Nanobody interface changes against TPR repeat-containing protein 07 from Orientia

Target sequence, possibly one domain of the protein: MQDKARLAEKHFYVGVSFLKLNKYQEAIENFDLAIKYKPNYSEAYVNKGFCLDSLGQQQAAIENFDLAIKYNPNYANAYDNKGFCLGKLGQL

Starting nanobody (VHH): QVQLVESGGGLVQPGGRLRLSCAASGFTNDTRLMQWYRQSPGTERELVAAIVIDIGFTDYGDSVKGRFTISRDNAKTTVYLEMNSLKPEDTATYYCSAYQGMTDYWGRGTQVTVSS

The two are predicted to dock like this:
């Protein structure tokens, strides 16, 4: 029996490995696979948003932070990342 | 209780080799990221190698790619860092780290000194 939650988790950890090496595009590709297998994976949305923000794509990052909040309204890390990202947009 | 214990550090001449080990205990499953970081005085901590324990996926920082190899034993309880062609710039404290469940765990580090 295939375990979609386990597949999502494996891709999530590969994504985190890339993220920690500042390989943001490769990380996003793996977080997208994690989300494919687990569409409500709030941690994957937050980390994808962080990668997008690091690539200068702040509006796309905010969309992912909002999805993380949608699926886990108590996820403080998502609010923190969104706030930091909005601050960058406000600096212009 | 999670514990990470590094060993294998020491003094080596340029061009030499060392093998670091990290014994991991207290994890409930193999779905985790294991990493080697290093830090020299006055510098930021640098991730040098990573392995996704369950599936064996590996990746490396650019400064060590082609010279360092991360691996694991069959039991997935020990992670190794094989360091070849060592340079004075590789002198640092090397830390084993684990990431699981949105938590980072750290060992106490082992010193590697590359000097003539």
């Amino acid at each position: 029996m295939q375990d979609k939650a386990r597949l999502a988790e494996k891709h999530f950890y590969v994504g985190v490995s890339f993220l920690k090496l500042n390989k943001y595009q490769e990380a996003i590709e793996n977080f997208d696979l994690a989300i494919k297998y687990k569409p409500n994976y709030s941690e994957a949305y937050v980390n994808k948003g962080f990668c997008l923000d690091s690539l200068g794509q702040q509006q796309a990052a905010i969309e992912n932070f909002d999805l993380a909040i949608k699926y886990n309204p108590n996820y403080a890390n998502a609010y923190d990342n969104k706030g930091f990202c909005l601050g960058k947009l406000g600096q212009l | 209780q999670v514990q990470l214990v590094e060993s294998g550090g020491g003094l080596v001449q340029p061009g030499g080799r060392l093998r670091l080990s990290c014994a991991a205990s207290g994890f409930t499953n193999d779905t985790r990221l294991m990493q080697w970081y290093r830090q020299s005085p006055g510098t930021e901590r640098e991730l040098v190698a990573a392995i996704v324990i369950d599936i064996g996926f590996t990746d490396y920082g650019d400064s060590v790619k082609g010279r360092f190899t991360i691996s694991r034993d069959n039991a997935k309880t020990t992670v190794y860092l094989e360091m070849n062609s060592l340079k004075p710039e590789d002198t640092a404290t090397y830390y084993c780290s684990a990431y699981q469940g949105m938590t980072d765990y750290w060992g106490r580090g082992t010193q590697v000194t590359v000097s003539s």

The site is a mostly helical surface. Target residues F12, Y13, V14, V16, S17, F18 and L21 form a largely nonpolar patch, bordered by charged R6, E9, K10, K20, K23 and E43, with Y75 on a nearby loop. Numbering is sequential along each chain, without an antibody scheme. All changes are in the nanobody. Every structure and outcome here is a computed prediction, and none has been measured.

1. L33->F/G101->Y ranks far below the starting design, with no reliable binding pose. In CDR1, L33 rests against target V16, S17 and K20, while G101 in CDR3 makes a backbone hydrogen bond to target Y13. Either new ring could crowd this close approach.

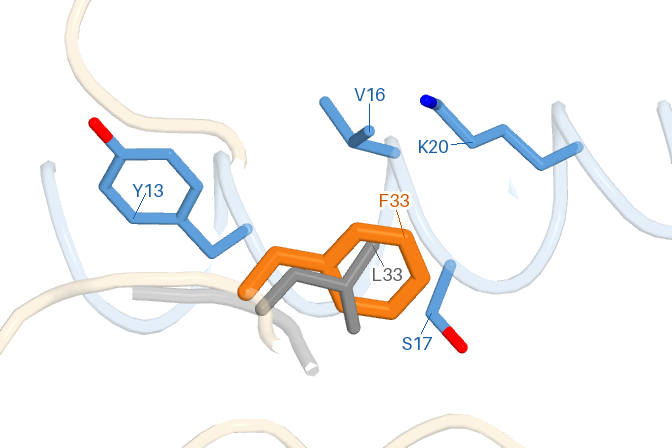
L33->F beside target Y13, V16, S17 and K20, with the old side chain in gray, the new one in orange and target residues in blue. Only one of the repeated predictions is pictured each time, with dashes for its possible hydrogen bonds; a bond that most other predictions lack is treated as absent in the text.

2. Y99->H/D104->Y is expected to be a much weaker binder, and the model cannot place it dependably. In CDR3, Y99 lies against target Y13, V16 and K20, and D104 forms a salt bridge with K20. The pair shrinks the ring and removes the counter-charge, so two supports may fail together.

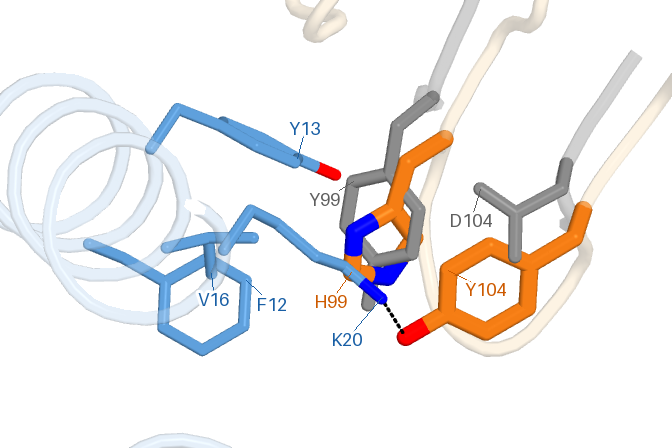
Y99->H/D104->Y near target F12, Y13, V16 and K20.

3. With I55->V/Y99->W, predicted affinity decreases sharply and the pose becomes uncertain. Valine shortens the CDR2 side chain that meets target K10. Tryptophan keeps position 99 aromatic, but may be too large for the space among target Y13, V16 and K20.

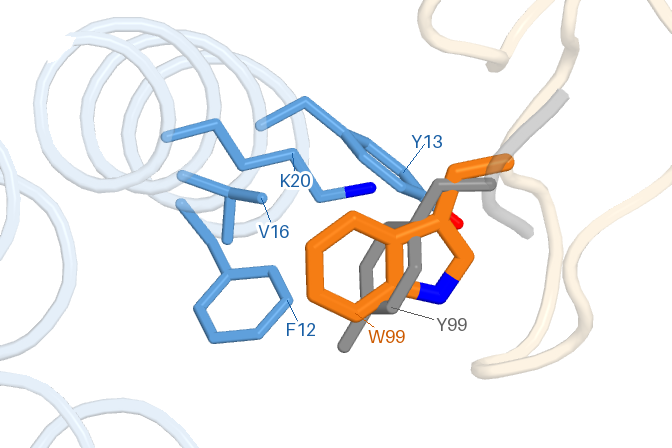
Y99->W near target F12, Y13, V16 and K20.

4. I55->L/D59->E ranks about level with the starting design and is not kept. Leucine still meets target K10. At CDR2 position 59, the longer glutamate retains the salt bridge to target K23 and the contact with L21, and also reaches F18. These conservative changes largely preserve the existing chemistry.

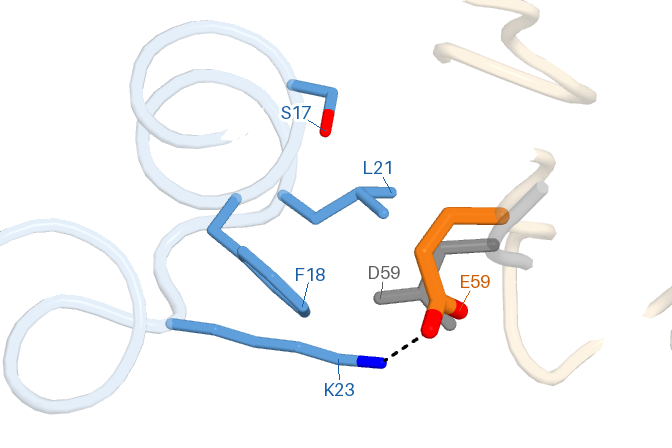
D59->E near target S17, F18, L21 and K23.

5. T31->N/M102->V outperforms the starting design in silico and becomes the best design so far. In CDR1, T31 only leans on target E9 and Y13, whereas N31 keeps the E9 contact and adds a hydrogen bond to E9 and a backbone hydrogen bond to Y13. In CDR3, M102 touches target E43, while V102 sits against Y75. An amide suits the acidic edge and valine suits an aromatic neighbor, so either could contribute.

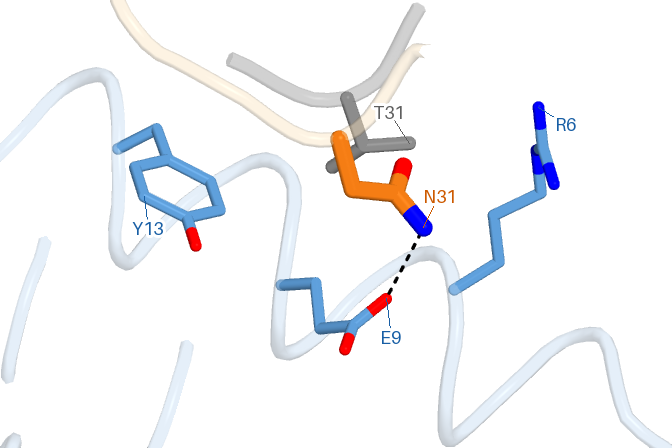
T31->N near target R6, E9 and Y13.

6. L33->V/A50->P leaves predicted affinity essentially unchanged and is set aside. V33 keeps target V16 and picks up Y13, but loses S17 and K20. In CDR2, A50 only grazes target S17, whereas proline settles against S17 and L21. The proline may make up for the shorter reach of valine.

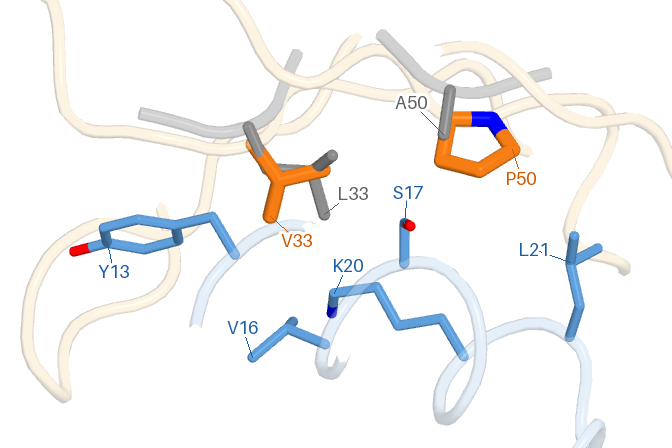
L33->V/A50->P near target Y13, V16, S17, K20 and L21.

7. F57->W/D59->Y underperforms heavily in silico, yielding no trustworthy complex. F57 in CDR2 covers target V14 and F18, and neighboring D59 contacts L21 and pairs with K23. Enlarging both side chains may overfill this end of the patch, and the salt bridge can no longer form.

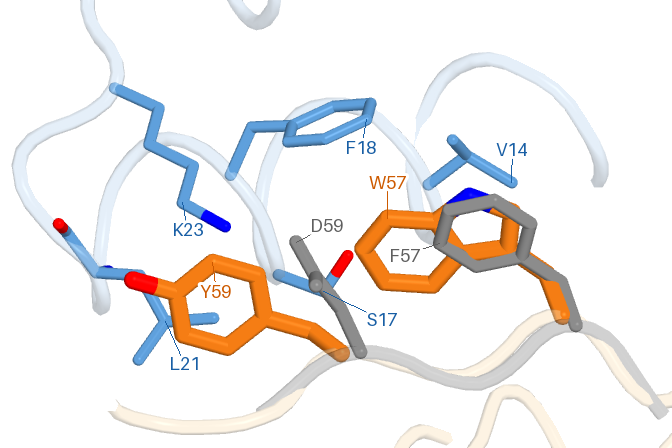
F57->W/D59->Y laid onto the earlier design's pose, near target V14, S17, F18, L21 and K23.

8. N31->R/L33->D is expected to hurt badly, and no convincing pose emerges. Arginine could in principle pair with target E9, but it is much longer than the hydrogen-bonding asparagine and brings positive charge toward target R6. Aspartate puts a charge where leucine covers target V16, probably at a high cost in lost hydration.

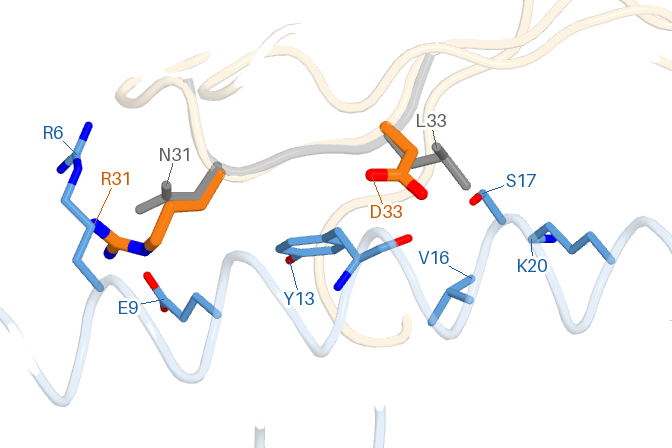
N31->R/L33->D laid onto the earlier design's pose, near target R6, E9, Y13, V16, S17 and K20.

9. R32->S/I55->L ranks far lower than the best design so far, with its placement unresolved. R32 in CDR1 only brushes target Y13, so its contacts do not explain the drop. L55 preserves the target K10 contact in mutant 4, which casts suspicion on the serine, although the backgrounds differ.

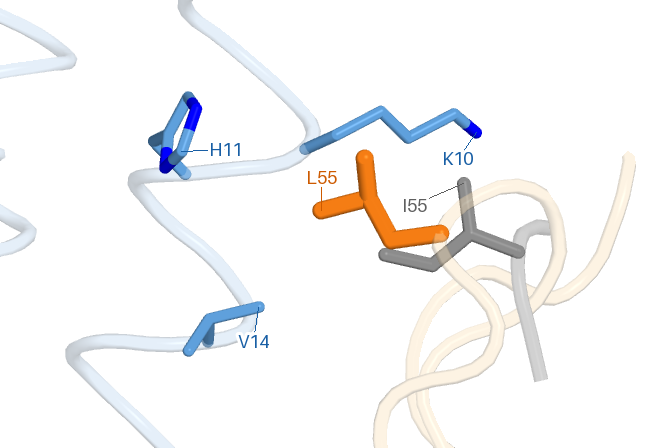
I55->L near target K10, H11 and V14.

10. For R32->K/F57->M, predicted affinity falls steeply and the model settles on no credible pose. Lysine keeps the charge at position 32 but lacks arginine's branched hydrogen-bonding group. Flexible methionine may cover target V14 and F18 less well than the flat ring of F57.

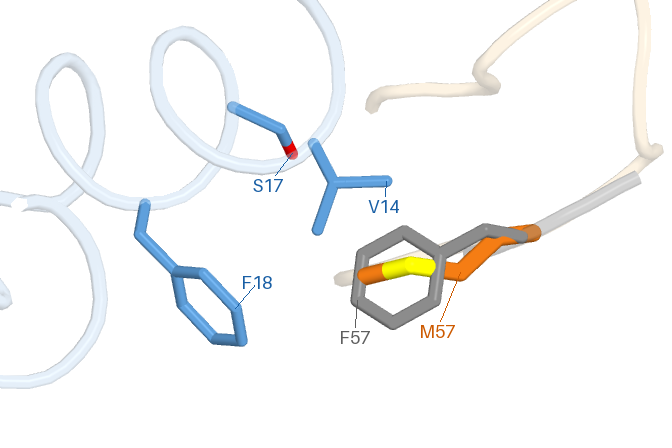
F57->M near target V14, S17 and F18.

11. N31->P/V102->L greatly underperforms in silico and lacks a dependable pose. Proline removes the amide that bonds to target E9 and constrains the backbone beside Y13. Leucine changes the size and branching of the residue facing target Y75. Lost hydrogen bonding is a plausible cause, but is not isolated.

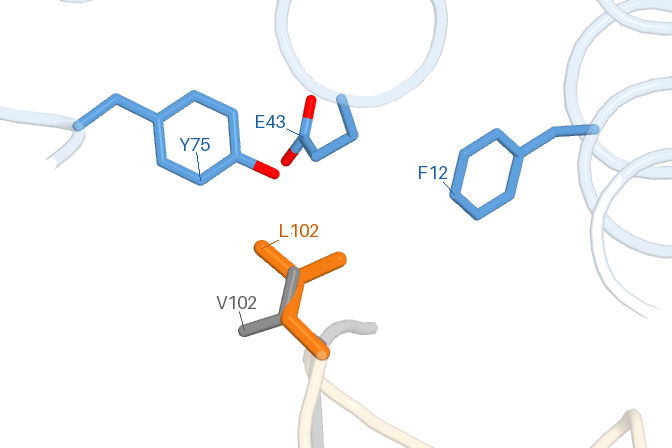
V102->L near target F12, E43 and Y75.

12. Y99->L/Q100->M is expected to be a far weaker binder. In the best design so far, Y99 spans target F12, Y13, V16 and K20, but leucine reaches only Y13 and V16. CDR3 position 100 skims Y13 before and after. Nanobody L33 shifts from target S17 and K20 to Y13, while nanobody Q35 and Y37 gain hydrogen bonds to K20. Those bonds apparently cannot offset the poorer fit.

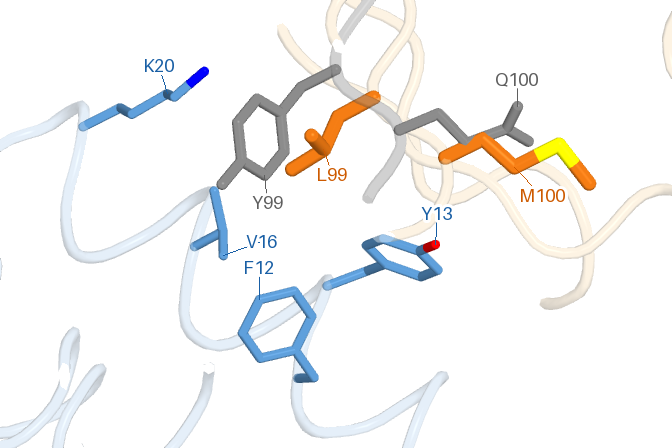
Y99->L/Q100->M near target F12, Y13, V16 and K20.

13. V52->L/Y99->D ranks much lower, and its binding mode is undetermined. V52 in CDR2 nestles against target Y13 and V14, where leucine may be too long. Aspartate at 99 could attract target K20, but offers little nonpolar surface to F12, Y13 and V16.

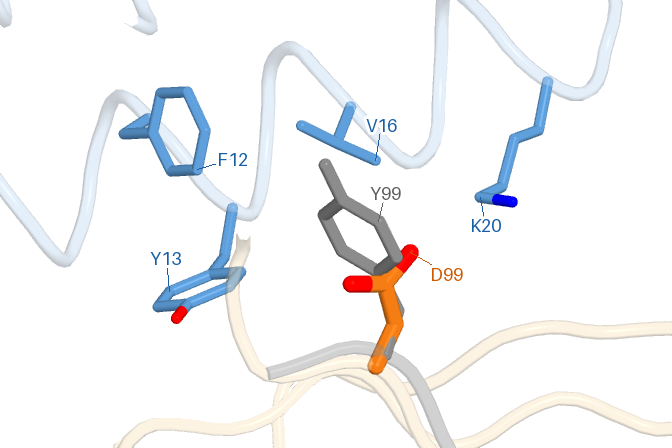
Y99->D laid onto the earlier design's pose, near target F12, Y13, V16 and K20.

14. R32->L/D54->Q decreases predicted affinity. In the best design so far, D54 in CDR2 forms a salt bridge with target R6, which neutral glutamine only grazes. L32 stays at the fringe of target Y13, but nanobody N31 loses its packing against E9. Both losses may loosen this charged edge.

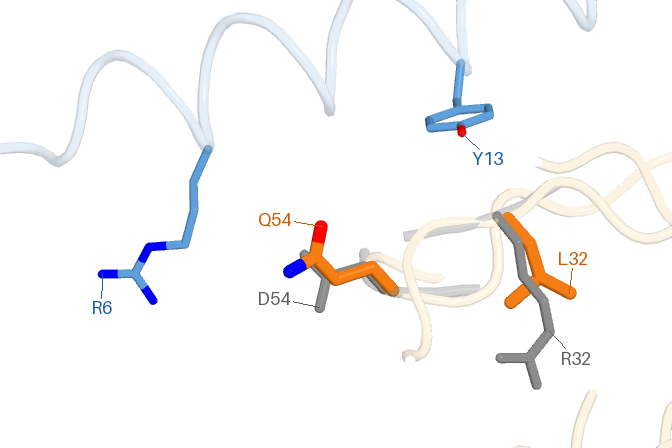
R32->L/D54->Q near target R6 and Y13.

15. F57->V/G101->W is expected to hurt severely, with no well-defined complex. Valine probably cannot span target V14 and F18 as phenylalanine does. Tryptophan adds bulk where the glycine backbone bonds to target Y13. As in mutant 1, a ring at 101 accompanies a large loss, though again with a second change.

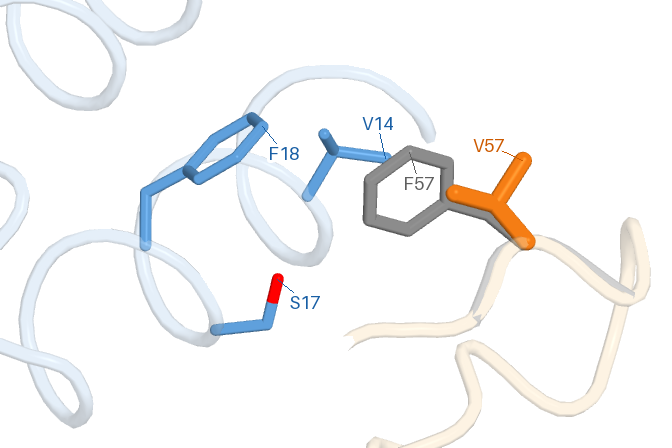
F57->V laid onto the earlier design's pose, near target V14, S17 and F18.

16. D59->I/Y99->F increases predicted affinity, and both changes join N31 and V102 in the best design so far. I59 gives up the salt bridge to target K23, keeps L21 and adds S17 and F18. F99 retains target F12, Y13 and V16 but no longer contacts K20. Together they suggest that nonpolar coverage can outweigh these lysine contacts, though their separate contributions are unknown.

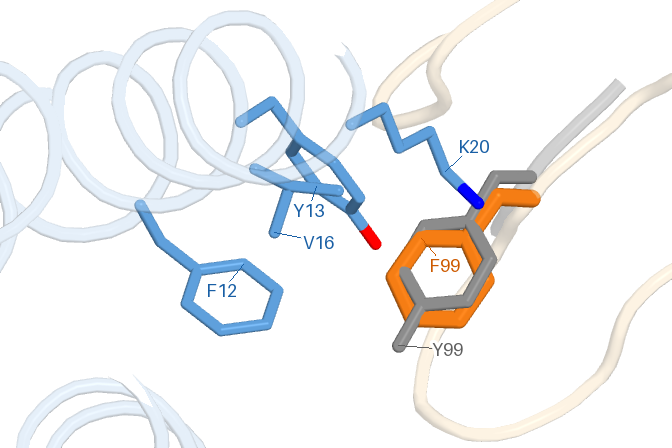
Y99->F near target F12, Y13, V16 and K20.

17. R32->G/F99->M underperforms the new best design so far in silico. Methionine keeps only target V16, losing F12 and Y13. G32 remains marginal to Y13, but nanobody N31 loses its E9 packing and its backbone bond to Y13, and L33 moves from target S17 to Y13. New links, a salt bridge from nanobody D30 to target R6 and a hydrogen bond from nanobody Y37 to target K20, appear insufficient to compensate.

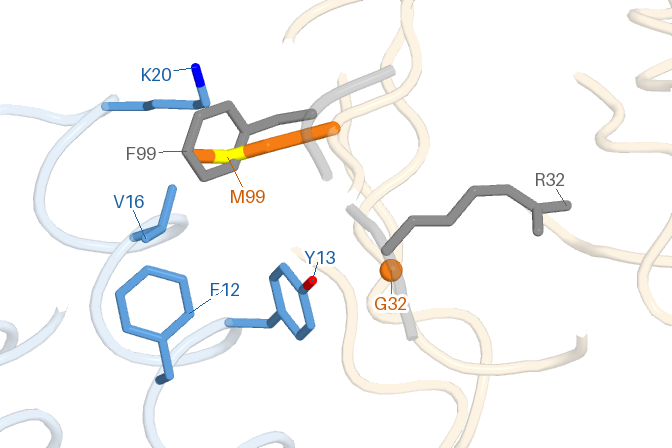
R32->G/F99->M near target F12, Y13, V16 and K20.

18. V52->I/I59->R is expected to be a much weaker binder and cannot be placed with confidence. Isoleucine adds a carbon against target Y13 and V14, where room may be scarce. Arginine replaces the nonpolar contact with target S17, F18 and L21 and could be repelled by K23.

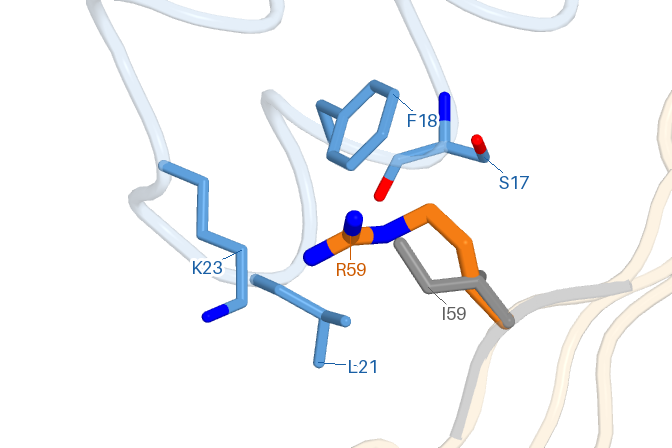
I59->R laid onto the earlier design's pose, near target S17, F18, L21 and K23.

19. R32->G/I55->V ranks lower than the best design so far. V55 still meets target K10, and G32 still brushes Y13. However, nanobody I59 loses target F18, and N31 loses the same E9 packing and Y13 backbone bond as in mutant 17. That repetition suggests R32 helps hold CDR1 in shape despite making little contact itself.

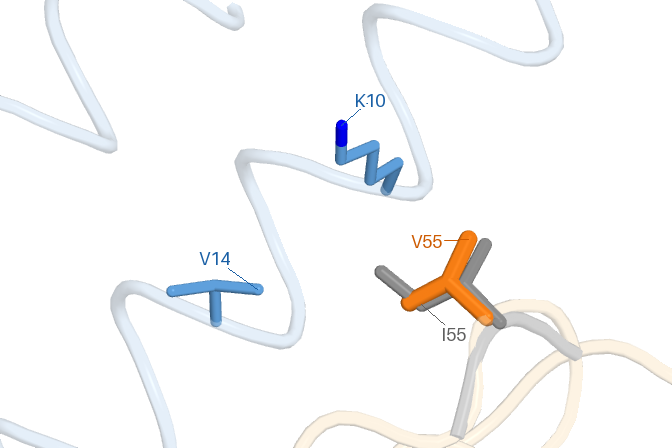
I55->V near target K10 and V14.

The best design overall is mutant 16, carrying T31->N/D59->I/Y99->F/M102->V. It ranks far above the starting design, and its predicted interface is moderately confident. In this model, V102 contacts both target E43 and Y75.

Final sequence: QVQLVESGGGLVQPGGRLRLSCAASGFTNDNRLMQWYRQSPGTERELVAAIVIDIGFTIYGDSVKGRFTISRDNAKTTVYLEMNSLKPEDTATYYCSAFQGVTDYWGRGTQVTVSS

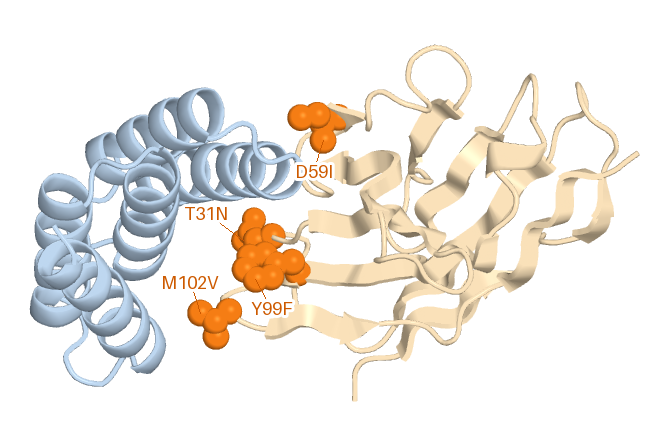
The final complex, with the target in pale blue, the nanobody in pale orange and side chains that differ from the start as orange spheres.

The predictions favor closely fitted nonpolar side chains over the target's helical patch. These are a six-membered ring at nanobody position 99, best represented by phenylalanine, against target F12, Y13 and V16; F57 against V14 and F18; and I59 against S17, F18 and L21. Aliphatic nanobody residues fill in around them: L33 on target V16, framework L47 on K20 and L21, V52 on Y13 and V14, I55 on K10, and V102 near Y75.

At the rim, the favored design uses polar partners: nanobody N31 for target E9, D54 for R6 and D104 for K20, with backbone hydrogen bonds from N31 and G101 to Y13. The salt bridge to target K23 appears dispensable.

Because every mutant pairs two changes, the cautions are inferences. The predictions favor keeping nanobody R32 and avoiding extra bulk at 52 and 101, tryptophan at 57 or 99, loss of either ring, aspartate at 33 or 99, arginine at 59, and arginine or proline at 31.